The target was a bacterial peptide deformylase, with this sequence: MSTLPILKWPDPRLAQPCAPVQDPGTLDQLVTDMFETMYAAPGRGLAAPQVGVMTRLFVMDAGWKTGEMTPLVCINPAIRSASEDLATGEEGCLSVPGVTAQVARARQITLGFTDLSGQPQELALSGAAAIIAQHELDHLDGVMHFDRLEEAARAALLAEYDRARGA

The starting binder was a nanobody, numbered here sequentially along its chain: QVQLVESGGGLVQAGGSLRLSCAASGFSSRGLYMGWYRQAPGKQRELVAAIILDDLPFYADFVKGRFTISRGNAKNTVYLQMNSLSVEDTAVYYCATVSQGVLDDDISAYWGQGTQVTVSS

Modelled complex:
Amino acid sequence: MSTLPILKWPDPRLAQPCAPVQDPGTLDQLVTDMFETMYAAPGRGLAAPQVGVMTRLFVMDAGWKTGEMTPLVCINPAIRSASEDLATGEEGCLSVPGVTAQVARARQITLGFTDLSGQPQELALSGAAAIIAQHELDHLDGVMHFDRLEEAARAALLAEYDRARGA
Amino acid sequence: QVQLVESGGGLVQAGGSLRLSCAASGFSSRGLYMGWYRQAPGKQRELVAAIILDDLPFYADFVKGRFTISRGNAKNTVYLQMNSLSVEDTAVYYCATVSQGVLDDDISAYWGQGTQVTVSS
């Protein structure tokens, strides 16, 4: 078990859609490493493309920073339904360190996915868990949180990011 | 239905050791997470240790190498080996897991009934 390097924007893999997982039974070590990487960063979510693996997999744990761990592994995830009600909140991204964005997300979703045993699952998510799952699912489509912003806000965030990393 | 049964608690002198175990049953899918929490009277429940999958452990800062979490061969059993116990470790210890079941309202934690650990000076 080990931490994995987290790719940083503008690595082109972060803008690429990921391929479906065909055999969940091969993922145990990657999932273990992704959780270790997420917790060490620290973060509440991590998608496979952020560690250079271009497959439709993410991990998350919405509760661990507040003392109740709620780890979740999502293979081939899809939103089955989303509330019309939106919440705008501050989002950071492990691949864009040092800056945050105000992003609108559905307050509630139903998330379908395959678990590590290969079994289909559905979860109704709300609050932080809903926000994190939407963020991580976007990564699997090559969509960054700043891609959800108006053009001027996007440009401002990326300029701030360039200053934070000394580009 | 998920059921969690803790055992191994008891009275022990400071500096002593105990091994807690937790057996989980009723999962509809592979258990991802097993954790130990504790609650002393009048205090909030706090994480002690957790294990993700087979072998990724996490420990609260106060553990400081005194406790070790591990899974059993059946993977639905988790152990907490507690060494160098002090009076501050006196609490009810709870085993926990999370459901990844279909149509849950949110990610839900499941808790055992707890096992008492009492450390005397």
């Amino acid at each position: 078990m080990s931490t994995l390097p987290i790719l940083k924007w503008p690595d082109p893999r972060l803008a690429q859609p990921c391929a479906p997982v065909q055999d969940p039974g091969t993922l145990d070590q990657l999932v273990t490493d992704m959780f270790e990487t997420m917790y060490a960063a620290p973060g509440r979510g991590l998608a496979a493309p952020q560690v250079g693996v271009m497959t439709r997999l993410f991990v998350m744990d919405a509760g661990w920073k507040t003392g109740e761990m709620t780890p979740l592994v999502c293979i081939n995830p899809a939103i089955r339904s989303a509330s019309e009600d939106l919440a705008t909140g501050e989002e950071g991204c492990l691949s864009v360190p040092g800056v945050t964005a105000q992003v609108a997300r559905a307050r509630q979703i139903t998330l379908g996915f395959t678990d590590l045993s290969g079994q289909p699952q559905e979860l109704a998510l709300s609050g932080a868990a809903a926000i994190i799952a939407q963020h991580e699912l976007d990564h699997l489509d090559g969509v960054m949180h700043f891609d959800r912003l108006e053009e001027a806000a996007r440009a401002a965030l990326l300029a701030e990011y360039d200053r934070a990393r000394g580009a | 239905q998920v059921q969690l049964v803790e055992s191994g608690g008891g009275l022990v002198q400071a500096g002593g050791s105990l091994r807690l175990s937790c057996a989980a049953s009723g999962f509809s899918s592979r258990g991802l997470y097993m954790g130990w929490y504790r609650q002393a009277p009048g205090k909030q429940r706090e994480l002690v240790a957790a294990i993700i999958l087979d072998d990724l452990p996490f420990y609260a800062d106060f553990v400081k190498g005194r406790f070790t979490i591990s899974r059993g061969n059946a993977k639905n059993t988790v152990y907490l080996q507690m060494n160098s116990l002090s009076v501050e470790d006196t609490a009810v210890y709870y085993c926990a897991t999370v459901s990844q079941g279909v149509l849950d309202d949110d990610i839900s934690a499941y808790w055992g009934q707890g096992t008492q650990v009492t450390v005397s000076s």

The site spanned a target helix carrying Thr32 and Phe35, a loop around Glu68, Met69 and Pro71, and strands bearing Leu72 and Ala124. All three of the nanobody's CDR loops reached it, along with some framework residues. The structures and binding effects that follow, however plausible, were computed rather than measured.

## Design 1: D55Y and L56G

D55Y and L56G, both in CDR2, were predicted to make a far looser binder than the starting sequence. Asp55 had only grazed the target, but Leu56 had rested against its Met1, Thr32, Phe35 and Glu36. Losing that leucine may have removed an anchor, though no reliable pose emerged to show it. The start remained the parent sequence, the best so far.

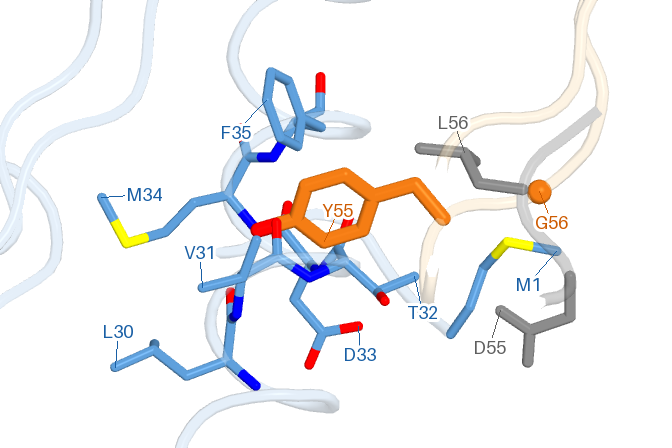
D55Y and L56G are laid onto the earlier pose near target Met1, Thr32 and Phe35, with old side chains gray, new ones orange and target residues blue. Only one of the repeated predictions is pictured each time, with dashes for its possible hydrogen bonds; only those that persist from model to model count as bonds in the text.

## Design 2: D55S and Q100L

The D55S and Q100L substitutions enhanced predicted affinity, giving a new parent sequence. Position 55 stayed peripheral, while CDR3 position 100 moved from the target's Leu72 to its Gln121. Shedding a charge or adding a nonpolar surface may have helped, even though binder Asp106 lost a backbone hydrogen bond to target Ala124.

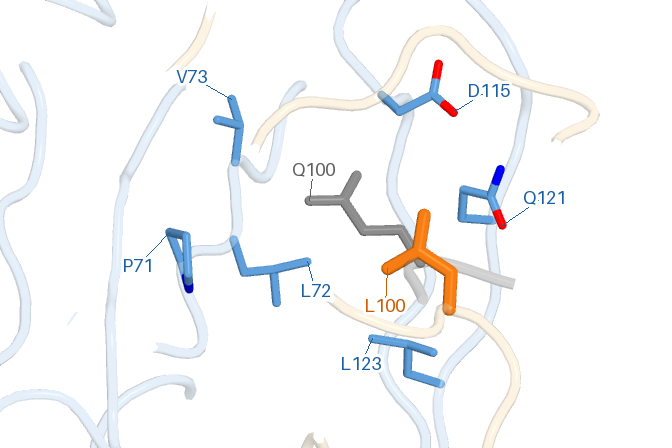
Q100L is shown with target Leu72, Gln121 and Leu123.

## Design 3: D105S and I107L

Carrying D105S and I107L in CDR3, the binder formed a modelled interaction that roughly matched the parent sequence's. Position 105 switched its backbone hydrogen bonding from target Ser126 to Ala124. Leu107 kept target Thr70 and Leu123 but let go of Leu72 and Leu125. Neither substitution was kept.

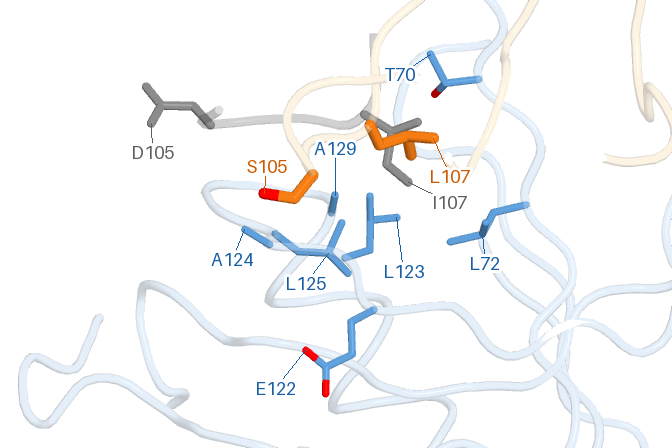
I107L and D105S appear with target Thr70, Leu123 and Ala124.

## Design 4: S29F and G101S

Next came S29F with G101S, and predicted binding was far weaker, so both were dropped. In CDR1, phenylalanine gave up the serine's hydrogen bond to target Asp115 and found no lasting partner. In CDR3, position 101 lost its faint contact with target Glu122 and Leu123. These small changes did not readily explain so large a drop.

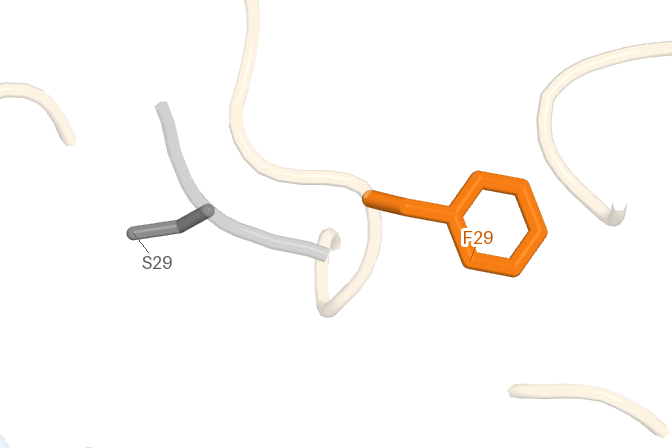
S29F is shown with the old binder laid onto the new pose and no target residue close enough to draw.

## Design 5: S55N, D105N and A109R

Together, S55N, D105N and A109R appeared beneficial to predicted binding, and all entered the parent sequence. In CDR3, Ala109 had scarcely reached target Glu68. Arginine lay against it, formed a salt bridge, and hydrogen-bonded to the target's Met69 backbone. Asn55 met target Met1 and Asn105 paired backbones with target Ala124, while Ser29 lost its bond to target Asp115. A long, positive side chain plausibly suited the acidic loop, although its effect was not isolated.

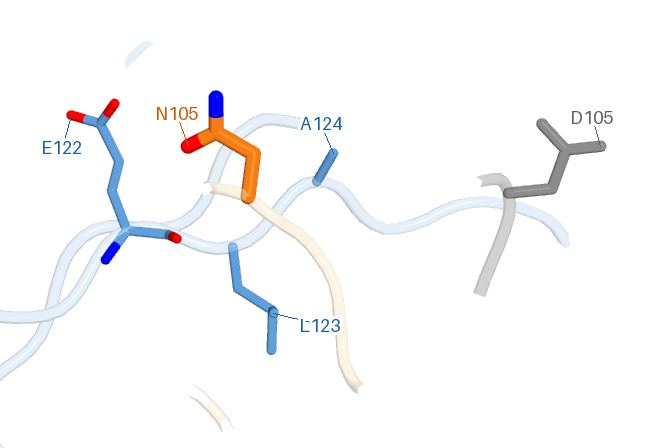
D105N is shown near target Glu122, Leu123 and Ala124, with the old binder laid onto the new pose.

## Design 6: S29M, F58W and R109N

With S29M, F58W and R109N present, the binder's hold was expected to loosen greatly, and the parent sequence stood. No dependable pose was obtained. Ser29 had been marginal, but Phe58 in CDR2 had leaned on target Trp64 and Met69. Tryptophan may have crowded that spot, and the short, neutral asparagine could not reproduce Arg109's salt bridge.

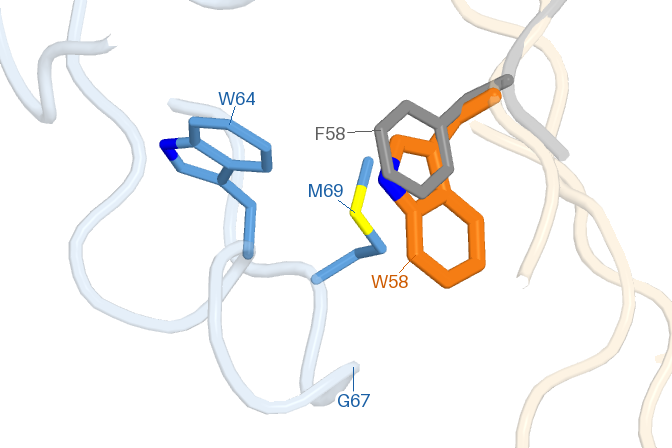
F58W appears with target Trp64, Gly67 and Met69.

## Design 7: R30F and A50G

R30F and A50G made the modelled binder neither tighter nor looser, and were not kept. Position 30 in CDR1 lost its salt bridge to target Asp28 and its hydrogen bond to target Ser117. Position 50 in CDR2 largely withdrew from target Met69. Those contacts seemed dispensable here.

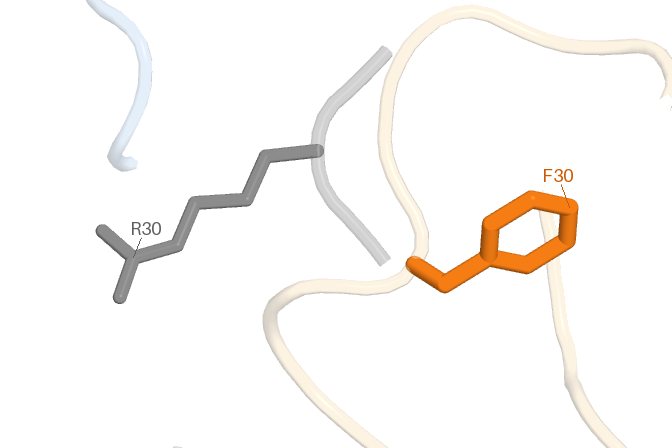
R30F is shown with the old binder laid onto the new pose and no target residue within drawing range.

## Design 8: Y33F and F58G

The Y33F and F58G substitutions reduced predicted affinity and were set aside. In CDR1, Phe33 still covered target Met69 and Pro71, whereas Gly58 had no side chain to offer target Trp64 and Met69. That lost nonpolar contact was the likelier cause.

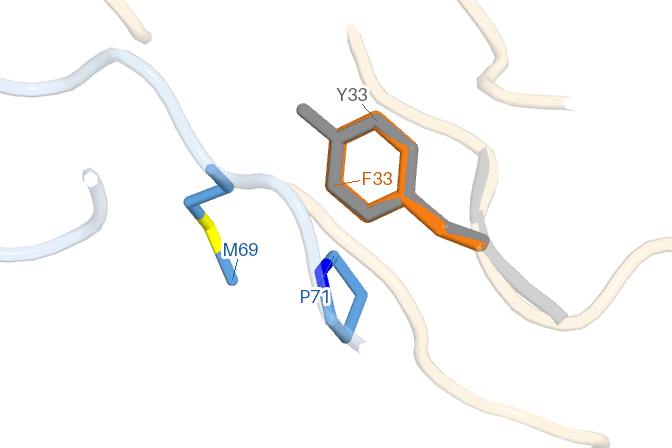
Y33F is shown beside target Met69 and Pro71.

## Design 9: I107Y and R109M

Carrying I107Y and R109M, the binder formed a far weaker computed interaction, and neither was retained. Tyr107 kept target Leu123, added Thr70 and Leu72, and hydrogen-bonded to the backbone of Thr70 and Pro71. Met109 touched target Thr70 but forfeited arginine's bonds to Glu68 and Met69. That polar loss apparently outweighed the added contacts.

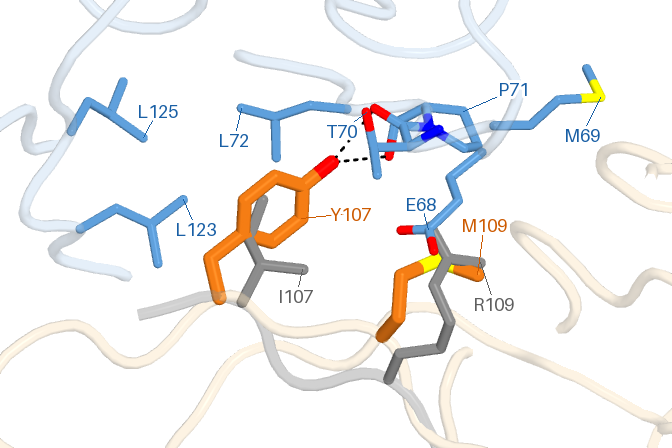
I107Y and R109M appear with target Glu68 through Leu72, and Leu123.

## Design 10: Y33L and R109G

For the variant with Y33L and R109G, predicted binding was far weaker than that of the parent sequence, which stayed in place. Leu33 preserved contact with target Met69 and Pro71, but Gly109 no longer engaged the target. This again suggested a role for arginine, although several contacts elsewhere also disappeared.

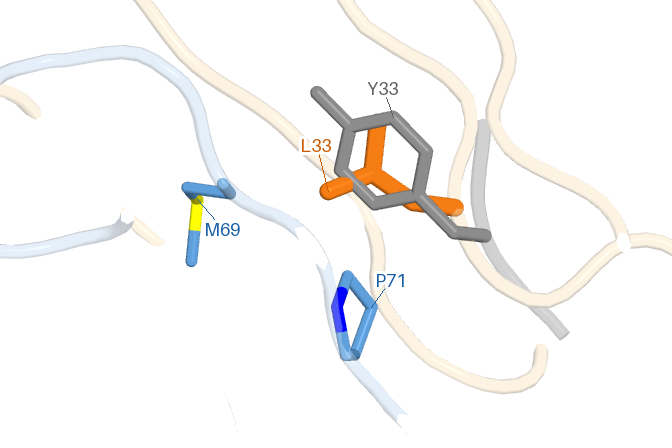
Y33L is shown beside target Met69 and Pro71.

## Design 11: Y33F and D106S

Y33F with D106S appeared beneficial to computed binding, and this became the parent sequence. Phe33 held target Met69 and Pro71 without the hydroxyl, and Ser106 in CDR3 only brushed target Leu123. Binder Ile52 gained contact with target Met69 as binder Ala50 lost it. The contacts gave no clear explanation, though removing a negative charge near target Glu122 might have helped.

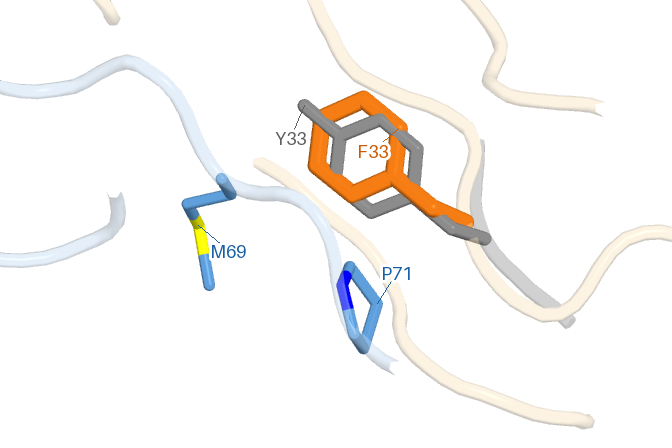
Y33F appears with target Met69 and Pro71.

## Design 12: S29E, F58L and I107Y

With S29E, F58L and I107Y present, the binder's grip was expected to stay about the same, and none was adopted. Position 29 remained unengaged, and Leu58 traded target Trp64 and Met69 for Tyr39. Tyr107 again bonded to the target's Thr70 and Pro71 backbone. Its tolerance here pointed toward R109M as the problem in design 9.

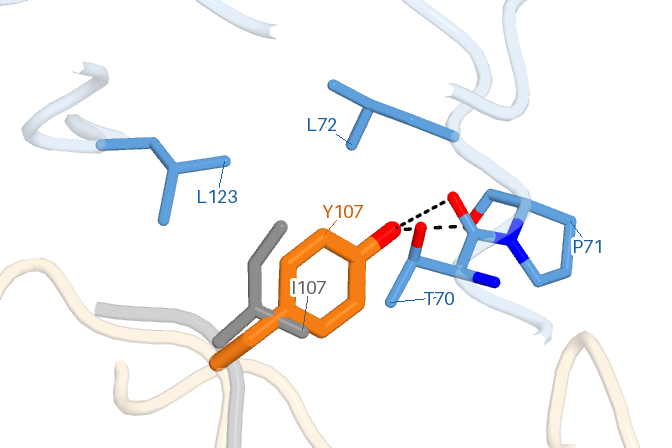
I107Y is shown with target Thr70, Pro71, Leu72 and Leu123.

## Design 13: L32F, F33I and I52Y

L32F, F33I and I52Y were predicted to make a far looser binder, and were discarded. The pose changed: Phe32 in CDR1 left target Pro71, Leu72 and Val73 for the helix around Phe35. Ile33 and, in CDR2, Tyr52 both lost target Pro71 and reached Trp64. The larger rings may not have fitted the original arrangement.

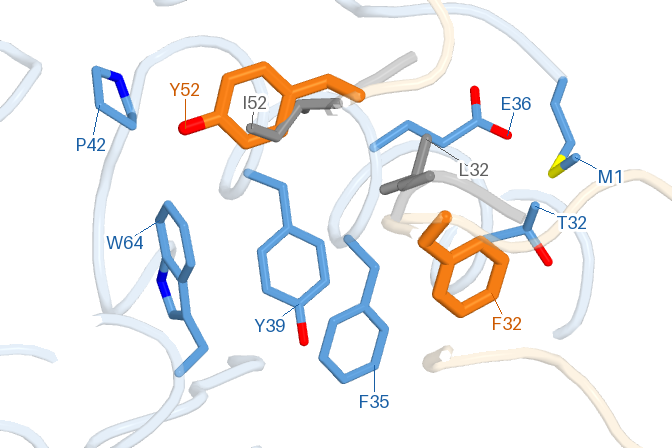
I52Y and L32F appear near target Phe35, Tyr39 and Trp64, with the old binder laid onto the new pose.

## Design 14: N105S and S106G

The N105S and S106G substitutions were about neutral for predicted affinity and were not carried forward. Position 105 lost its contact with target Glu122 and its backbone bond to target Ala124, while position 106 stayed marginal. This stretch of CDR3 seemed forgiving.

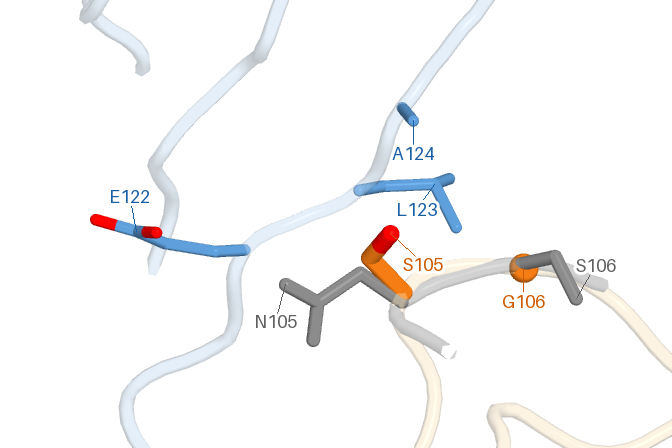
N105S and S106G are shown with target Glu122, Leu123 and Ala124.

## Design 15: L32V and N105F

Carrying L32V and N105F, the binder formed a modelled interaction on par with that of the parent sequence, which was retained. Val32 kept target Pro71 and exchanged Leu72 and Val73 for Phe35, so a smaller aliphatic residue apparently sufficed. Phe105 preserved the backbone bond to target Ala124 and added contact with Leu123, without evident net gain.

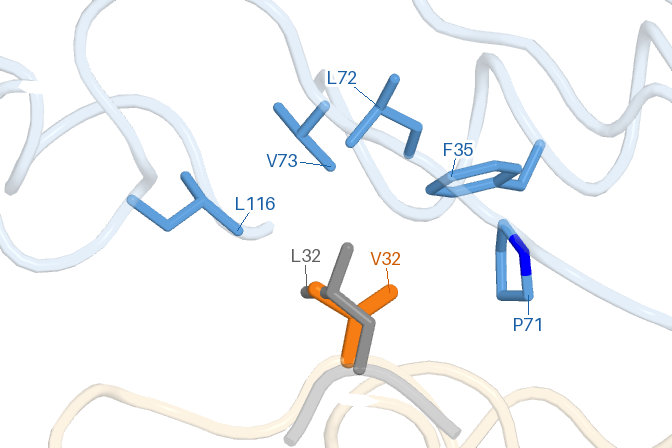
L32V is shown among target Phe35, Pro71, Leu72 and Val73.

## Design 16: L32F and R109H

For the variant with L32F and R109H, predicted binding was weaker, and both were rejected. Phe32 gained target Phe35 and Leu116 but lost Leu72, while binder Ile52 came away from target Met69 and Pro71. His109 kept the bond to the target's Met69 backbone but lost Glu68. Either crowding by the phenyl ring or histidine's shorter reach could have been responsible.

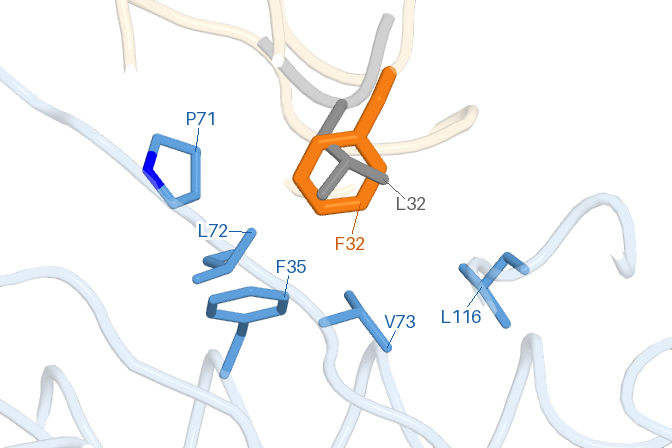
L32F is shown among target Phe35, Pro71, Val73 and Leu116.

## What the predictions favored

The best overall was design 11, predicted to bind far better than the start, with a confidently modelled interface. It carried Y33F, D55N, Q100L, D105N, D106S and A109R.

Its sequence was: QVQLVESGGGLVQAGGSLRLSCAASGFSSRGLFMGWYRQAPGKQRELVAAIILDNLPFYADFVKGRFTISRGNAKNTVYLQMNSLSVEDTAVYYCATVSLGVLDNSISRYWGQGTQVTVSS

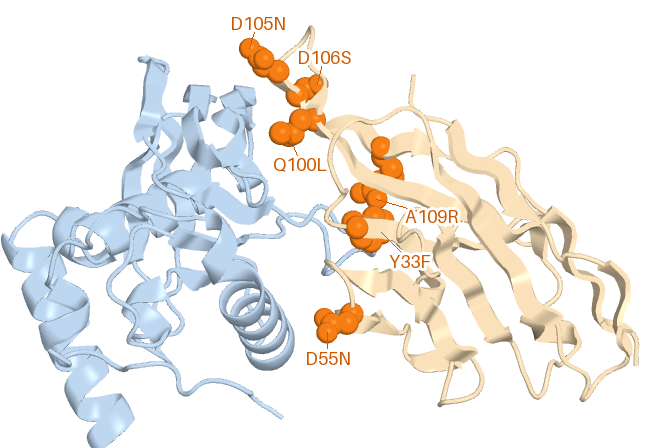
The final complex shows the target in pale blue and the binder in pale orange, with side chains that differ from the start as orange spheres.

The predictions favored a nonpolar core, with binder Leu32, Phe33 and Ile52 gathered around target Pro71. Beside it, binder Leu53 and Leu56 covered the target helix, Phe58 met target Trp64 and Met69, and Leu100 and Ile107 reached target Leu123. They also favored arginine, a long, positive hydrogen-bond donor, at binder position 109, facing target Glu68 and the loop backbone. Every design that replaced it fared worse, though always alongside other substitutions.

Binder positions 30, 105 and 106 seemed permissive, and each improvement removed an aspartate, hinting that less negative charge suited this site. Judging from combined substitutions, the predictions argued for avoiding glycine at 56 or 58, bulky rings at 32 or 52, and the loss of Arg109.